Designing a minibinder against a bacterial glyoxalase superfamily protein

The starting design is a helical minibinder of 93 residues that lays its first, third and fifth helices against a bacterial member of the glyoxalase/bleomycin resistance protein/dioxygenase superfamily. The structures and binding effects described here may be plausible, but all are predictions and none is measured.

Target: MITSSLQSIMIYAKDMQKTALFYTKHFNFQSNKEITDGLIELNSESGNIQILIHQAAKSLKTGQANIKLVFSVVDLNAFKQQAFENGLVFGVTHQANGYQFSNTKDPDGNSISISSRRYR

Starting design: SLAGMSSADLYQYLEELAEKAKDFDELKKKAEGLSPKNQARVLAFFLDELESQSGGKSEILKEILKYVEENKQKFEQTEQIKFIYENILVRLQ

Computed backbone of the complex, before any changes:
């Protein structure tokens, strides 16, 4: 059987450095922020999925995907307070069946949630 | 001032303030005494509540966008507030 795995998420960014800073600053990605083969690579020590940042064409309207990046967080209130002090604001805390989540956007308009669902 | 309030209590207060506002004019009035940083936070809560609801929100979003653009300098006082302001703009586009 031939198999595959999800390895990377490509983000098309209006400003590659601004978007890289957003993910390294708020979501614990690591990057030298250098462009290699047309991409900035973001790697996470706590996760297996890489983010690759590509320059968006000037005509591209970013943030149009009906997809959300969901980051697992044990303590949403603590994460949101830390993020707020660092310049990232989340929406209200939503209650679901046995877990909480809260929403924000990245600099290109891509949808992001933090969620405790993994720990329910 | 909101002196003596813990960060968690302040956060909950701001959430309730945004939740209870029936329109943007009421939100502005309720948020009037807050710092620019906390006004931006309340606005993010209000926009998140609007996004959860179906239909009829384009007029309110246009009103908010106009306000945010007219008050740009208030929201650019520090690097952290500027990042929050840019996040609000992204939600409006």
């Amino acid at each position: 059987m031939i198999t595959s795995s999800l390895q990377s998420i490509m983000i098309y960014a209006k400003d590659m450095q601004k978007t890289a800073l957003f993910y390294t600053k708020h979501f614990n990605f690591q990057s030298n922020k250098e462009i290699t083969d047309g991409l900035i690579e973001l790697n996470s020590e706590s996760g297996n999925i890489q983010i690759l940042i590509h320059q968006a064409a000037k005509s591209l309207k970013t943030g149009q995907a009906n997809i959300k990046l969901v980051f697992s967080v044990v303590d949403l209130n603590a994460f949101k307070q830390q993020a707020f002090e660092n310049g990232l604001v989340f929406g209200v805390t939503h209650q679901a069946n046995g877990y909480q989540f809260s929403n924000t956007k990245d600099p290109d308009g891509n949808s992001i949630s933090i969620s405790s669902r993994r720990y329910r | 001032s909101l002196a003596g309030m813990s960060s968690a209590d302040l956060y909950q207060y701001l959430e309730e303030l945004a939740e209870k506002a029936k329109d943007f004019d009421e939100l502005k009035k309720k948020a009037e005494g807050l710092s620019p940083k906390n006004q931006a936070r309340v606005l993010a809560f209000f926009l998140d509540e609007l996004e959860s609801q179906s239909g009829g929100k384009s007029e309110i979003l246009k009103e908010i966008l106009k306000y945010v653009e007219e008050n740009k300098q208030k929201f650019e006082q520090t690097e952290q507030i500027k990042f929050i302001y840019e996040n609000i703009l992204v939600r409006l586009q």

Binder helix 3 lies along target F84 and the loop from V89 to V92. Helix 1 reaches target K80, V92 and T93, while helix 5 covers target G87 and extends to K105 and K18. Each variant changes one binder residue and is compared with the parent, the best design up to that point.

Q: Binder K20, in helix 1, has no stable contact with the target. What does K20→E do?

A: It is expected to reduce affinity. The glutamate finds no partner either, yet the binder sits differently. The contacts do not explain the loss, and the parent stays.

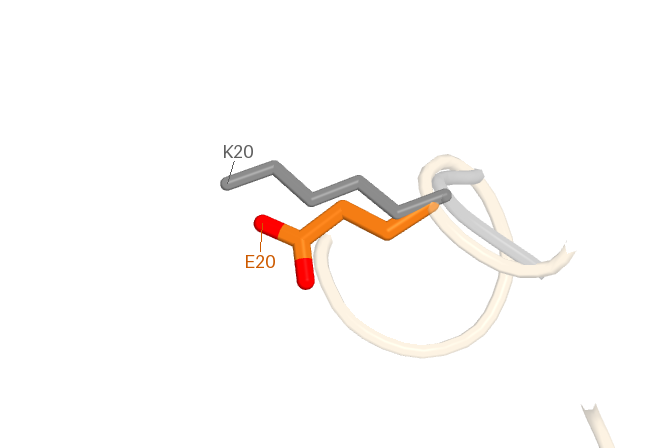
K20→E with the parent overlaid on the new pose: old side chain gray, new one orange, and no target residue (blue in the close-ups) near enough to draw. Only one of the repeated predictions is pictured each time, with dashes for its possible hydrogen bonds; the text goes by what most predictions agree on, which may be fewer bonds.

Q: Binder Q80, in helix 5, rests against target N86 and G87. How does Q80→K fare?

A: The change is predicted to be tolerated, with no clear gain, and is not kept. The lysine forms a salt bridge with target E85, while binder K37 loses its own. Trading one partner of E85 for another probably leaves the balance even.

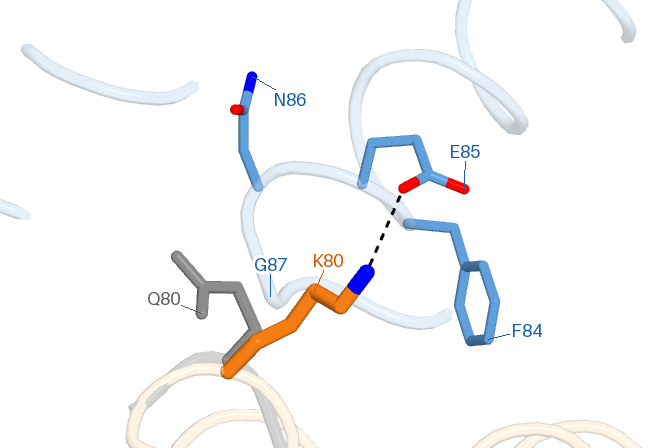
Q80→K beside target F84, E85, N86 and G87.

Q: Binder E15, in helix 1, lies against target V92 and hydrogen bonds to the backbone of T93. What follows from E15→M?

A: A large drop in affinity is expected, and no reliable bound arrangement emerges. Methionine offers a nonpolar surface but probably cannot replace the carboxylate's bond to the target backbone. E15 stays.

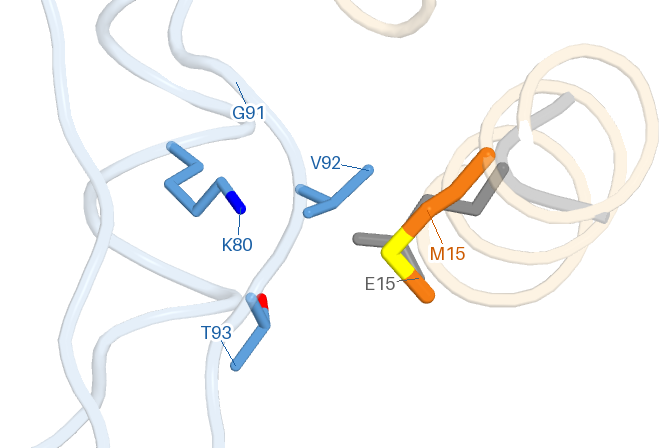
E15→M overlaid on the parent's pose, near target K80, V92 and T93.

Q: Binder K37, in helix 3, leans on target F84 and pairs with E85. What about K37→L?

A: This is predicted to be very damaging, so K37 remains. Leucine keeps neither contact, and binder E15 loses its bond to target T93. Lysine seems to suit the spot because its long chain can meet the ring while its charge reaches the acid.

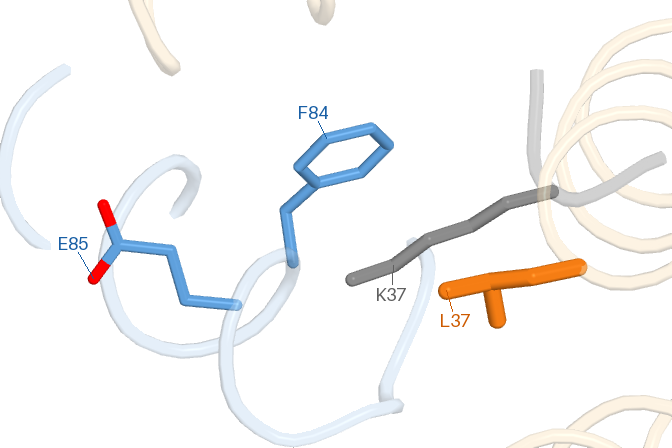
K37→L beside target F84 and E85.

Q: Binder N87, in helix 5, hydrogen bonds to the backbone of target K105. What is the effect of N87→Y?

A: It is expected to reduce affinity sharply and is dropped. The binder has no dependable placement. A large ring probably cannot reproduce the geometry of the small amide's bond.

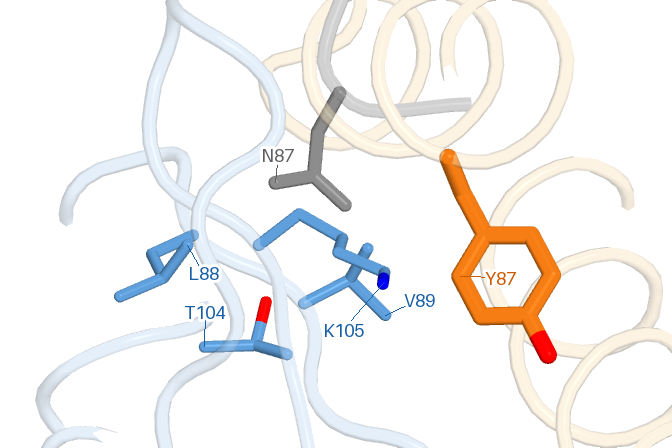
N87→Y overlaid on the parent's pose, near target L88, V89, T104 and K105.

Q: Returning to binder Q80, next to target N86 and G87, how does Q80→Y compare?

A: Tyrosine is predicted to be severely damaging, leaving the binding mode uncertain. Since glutamine and lysine both fit, the site may accept a slender, flexible chain but not a rigid ring. Q80 is retained.

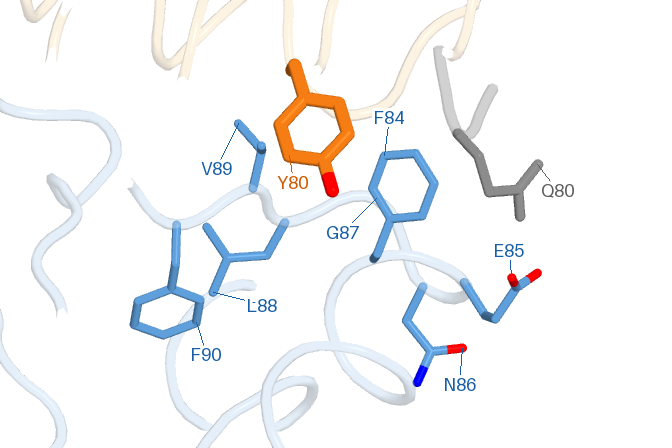
Q80→Y overlaid on the parent's pose, along target F84 to F90.

Q: What happens with N87→T, at the binder residue that bonds to the backbone of target K105?

A: Affinity is expected to fall steeply, again without a credible complex, and the parent stands. Threonine is small and polar, so bulk alone cannot account for both results here. The reach and shape of the asparagine amide probably matter.

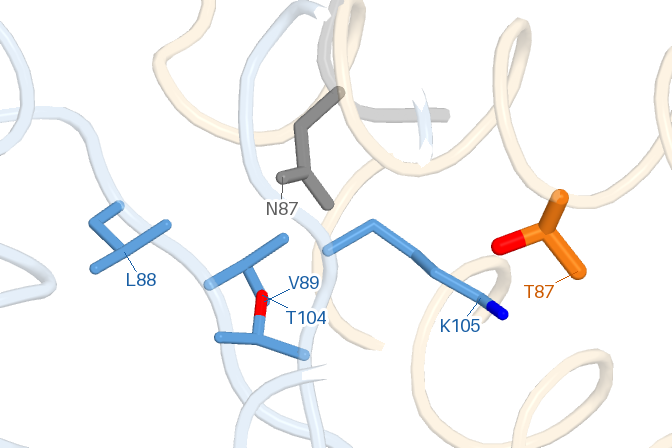
N87→T overlaid on the parent's pose, near target L88, V89, T104 and K105.

Q: Binder F45, in helix 3, covers target G91 and V92. What comes of F45→G?

A: Removing the ring is predicted to be tolerated, though without enough benefit to be adopted. Glycine only grazes those residues. Binder D48 trades its bond to the target V92 backbone for one to N103, and binder I88 meets target V89, so new contacts may offset the loss.

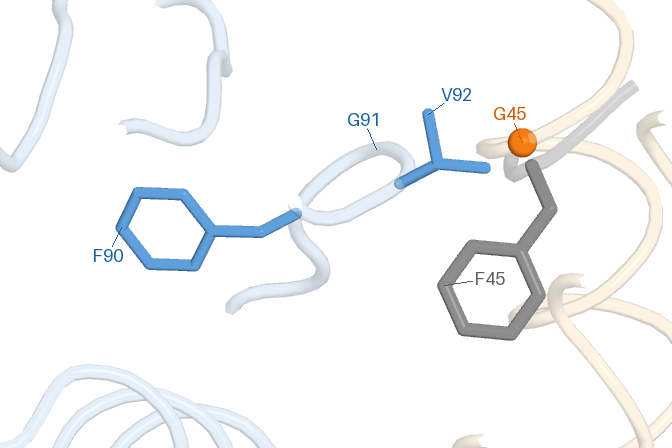
F45→G beside target F90, G91 and V92.

Q: Binder R41, in helix 3, sits against target F84 and V89. How does R41→L turn out?

A: It is expected to enhance affinity, and this variant becomes the parent. Leucine touches the same residues, although binder Y11 loses its hydrogen bond to target K80. The likely gain is covering a hydrophobic patch without bringing a charge into it.

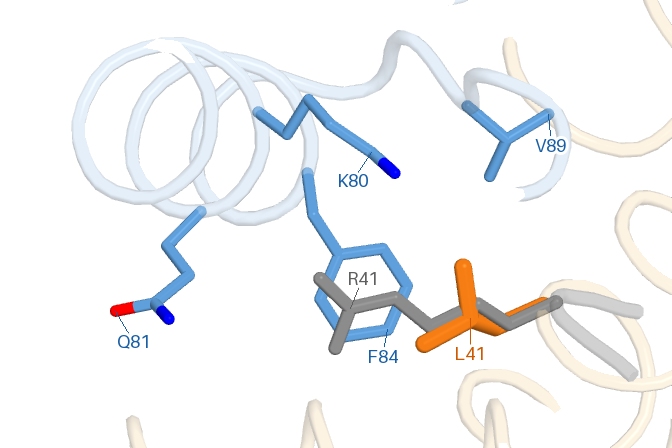
R41→L among target K80, Q81, F84 and V89.

Q: Binder D48, in helix 3, touches target G91 and hydrogen bonds to H94 and the V92 backbone. What does D48→Y bring?

A: The change is predicted to be damaging and is set aside. Tyrosine lies on target F90, G91 and T104 and hydrogen bonds to T104. That apparently does not repay the loss of the aspartate's bonds.

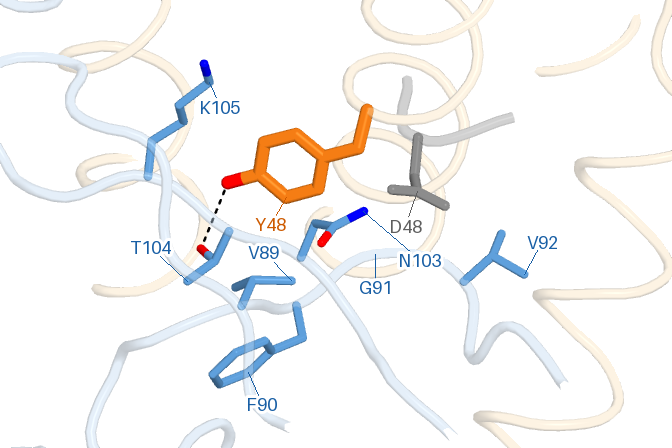
D48→Y near target F90, G91, V92 and T104.

Q: Binder E49, also in helix 3, contacts target V92. Does E49→Q make a difference?

A: It is expected to reduce affinity, so E49 stays. Glutamine still touches target V92, but binder E15 loses its bond to the T93 backbone. The cost may be indirect, and the contacts do not show why removing the charge has this effect.

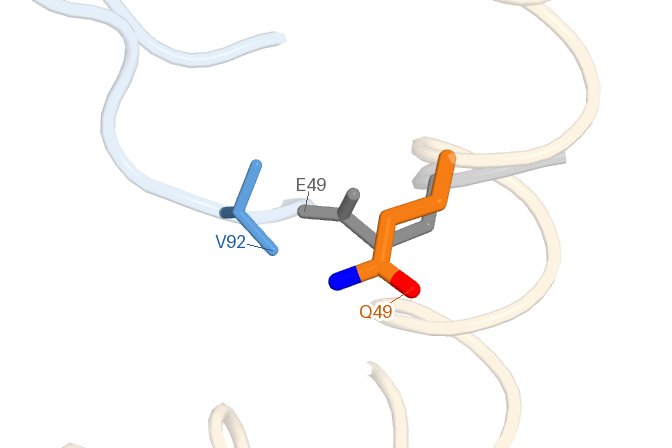
E49→Q beside target V92.

Q: In the current parent, binder E15 forms a salt bridge with target K80 as well as meeting V92 and T93. What is the result of E15→V?

A: Valine is predicted to be highly damaging and is rejected. No convincing complex forms. Like methionine, it lacks the carboxylate that probably secures this end of helix 1.

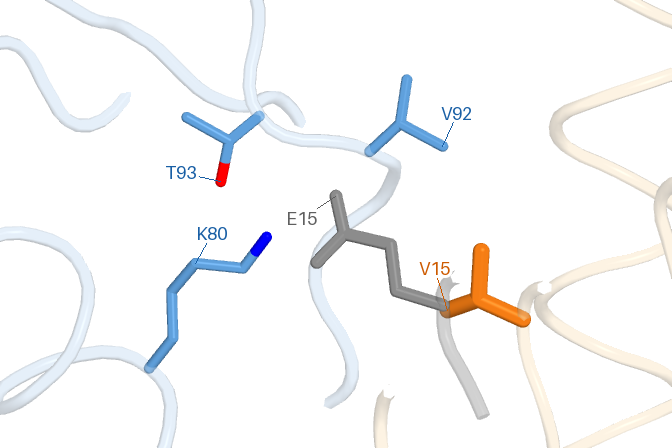
E15→V overlaid on the parent's pose, near target K80, V92 and T93.

Q: Binder A8, in helix 1, only brushes target Q81. Where does A8→L lead?

A: This is predicted to be advantageous, and L8 joins L41 in the new parent. The leucine makes just a glancing contact with target N77, too little to explain the gain. It may influence how the binder settles as a whole.

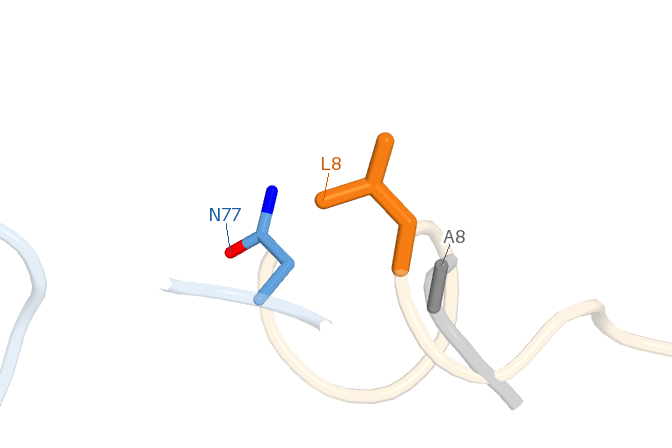
A8→L near target N77, with the parent overlaid on the new pose.

Q: Binder L41 now rests on target F84. How does L41→M do?

A: A large loss of affinity is expected, and leucine is kept. Methionine still touches target F84, but the binder shifts: its Q80 leaves target F84 and V89, and its F83 leaves target L88. Hydrophobicity alone seems insufficient, and leucine's compact, branched shape may hold the helices in place.

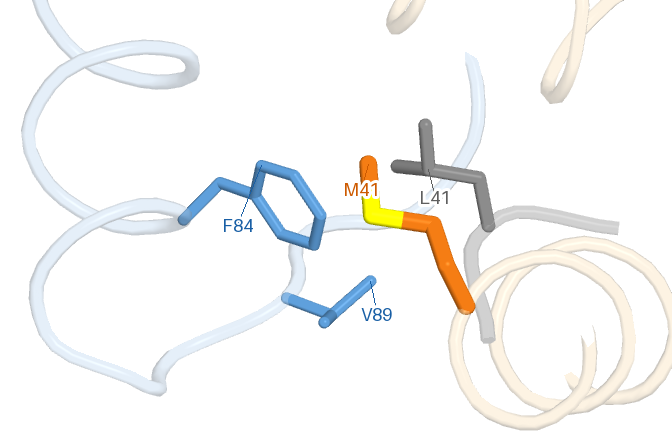
L41→M beside target F84 and V89.

Q: Binder D48 lies on target G91 and V92, bonding to H94 and the V92 backbone. What does D48→H do?

A: It is predicted to be strongly damaging, so the parent is unchanged. Histidine contacts target F90, G91 and T104, as tyrosine did, but makes no hydrogen bond. Both rings give up the aspartate's bonds, and the lack of any replacement may add to the cost here.

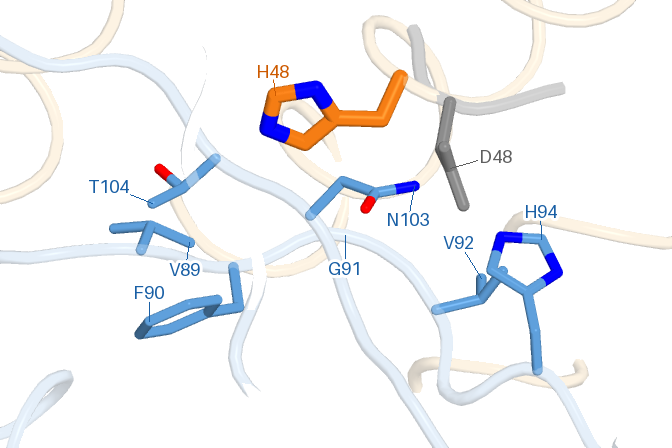
D48→H near target F90, G91, V92, H94 and T104.

Q: What about E15→I, where the binder's glutamate meets target V92 and the T93 backbone?

A: Isoleucine is expected to reduce affinity greatly and is not adopted. The binder's position cannot be reliably modelled. Long or branched, the nonpolar replacements all behave alike, which points to the glutamate's polar end as the important feature.

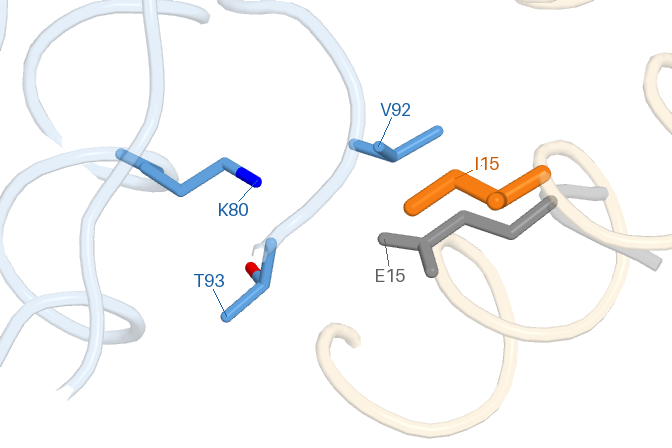
E15→I overlaid on the parent's pose, near target K80, V92 and T93.

Q: Binder F83, in helix 5, now lies against target L88 and V89. What is the effect of F83→Q?

A: The change is predicted to be very damaging, and F83 stays. Glutamine hydrogen bonds to target K25 instead, the binder moves, and its Q80 loses hold of target F84 and V89. An amide is probably a poor substitute for a ring on this nonpolar surface.

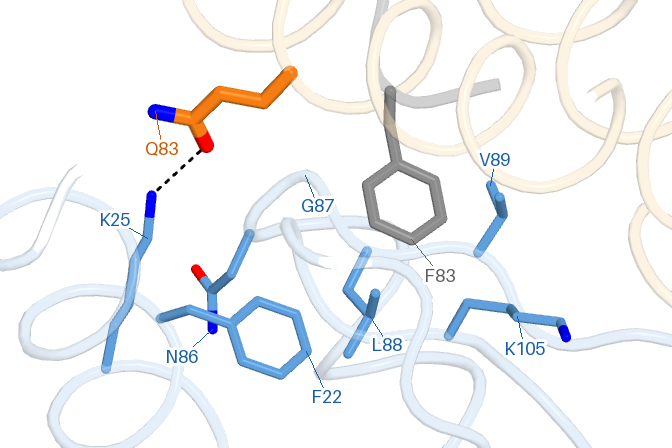
F83→Q near target K25, G87, L88 and V89.

The best design overall carries A8→L/R41→L and is expected to bind much more strongly than the starting design, with a confidently modelled interface.

Final design: SLAGMSSLDLYQYLEELAEKAKDFDELKKKAEGLSPKNQALVLAFFLDELESQSGGKSEILKEILKYVEENKQKFEQTEQIKFIYENILVRLQ

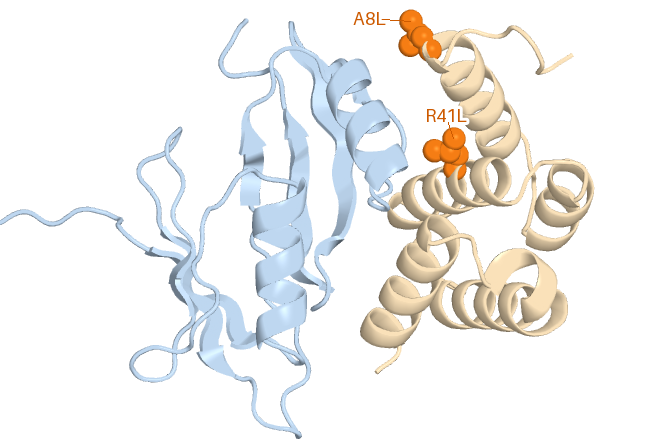
The final complex, with the target pale blue, the binder pale orange and the changed side chains as orange spheres.

Against this target, the predictions favor nonpolar cover for the patch formed by target F84, L88 and V89. That means leucine at binder position 41, phenylalanine at 83, the long chain of K37 on target F84, and a flexible side chain at 80. Leucine is also favored at binder position 8, for unclear reasons.

Along target V92 to H94, the predictions favor acidic side chains that hydrogen bond: binder E15 to the T93 backbone, and binder D48 to H94 and the V92 backbone. Binder E49 and K20 are preferred to the alternatives tried. So is binder N87, though it was tested only in the starting design and its bond is absent from the final one. The ring of binder F45 appears dispensable in the starting design.

The predictions argue against nonpolar replacements at binder position 15, rings at 48 or 80, leucine at 37, arginine or methionine at 41, glutamine at 83, and tyrosine or threonine at 87.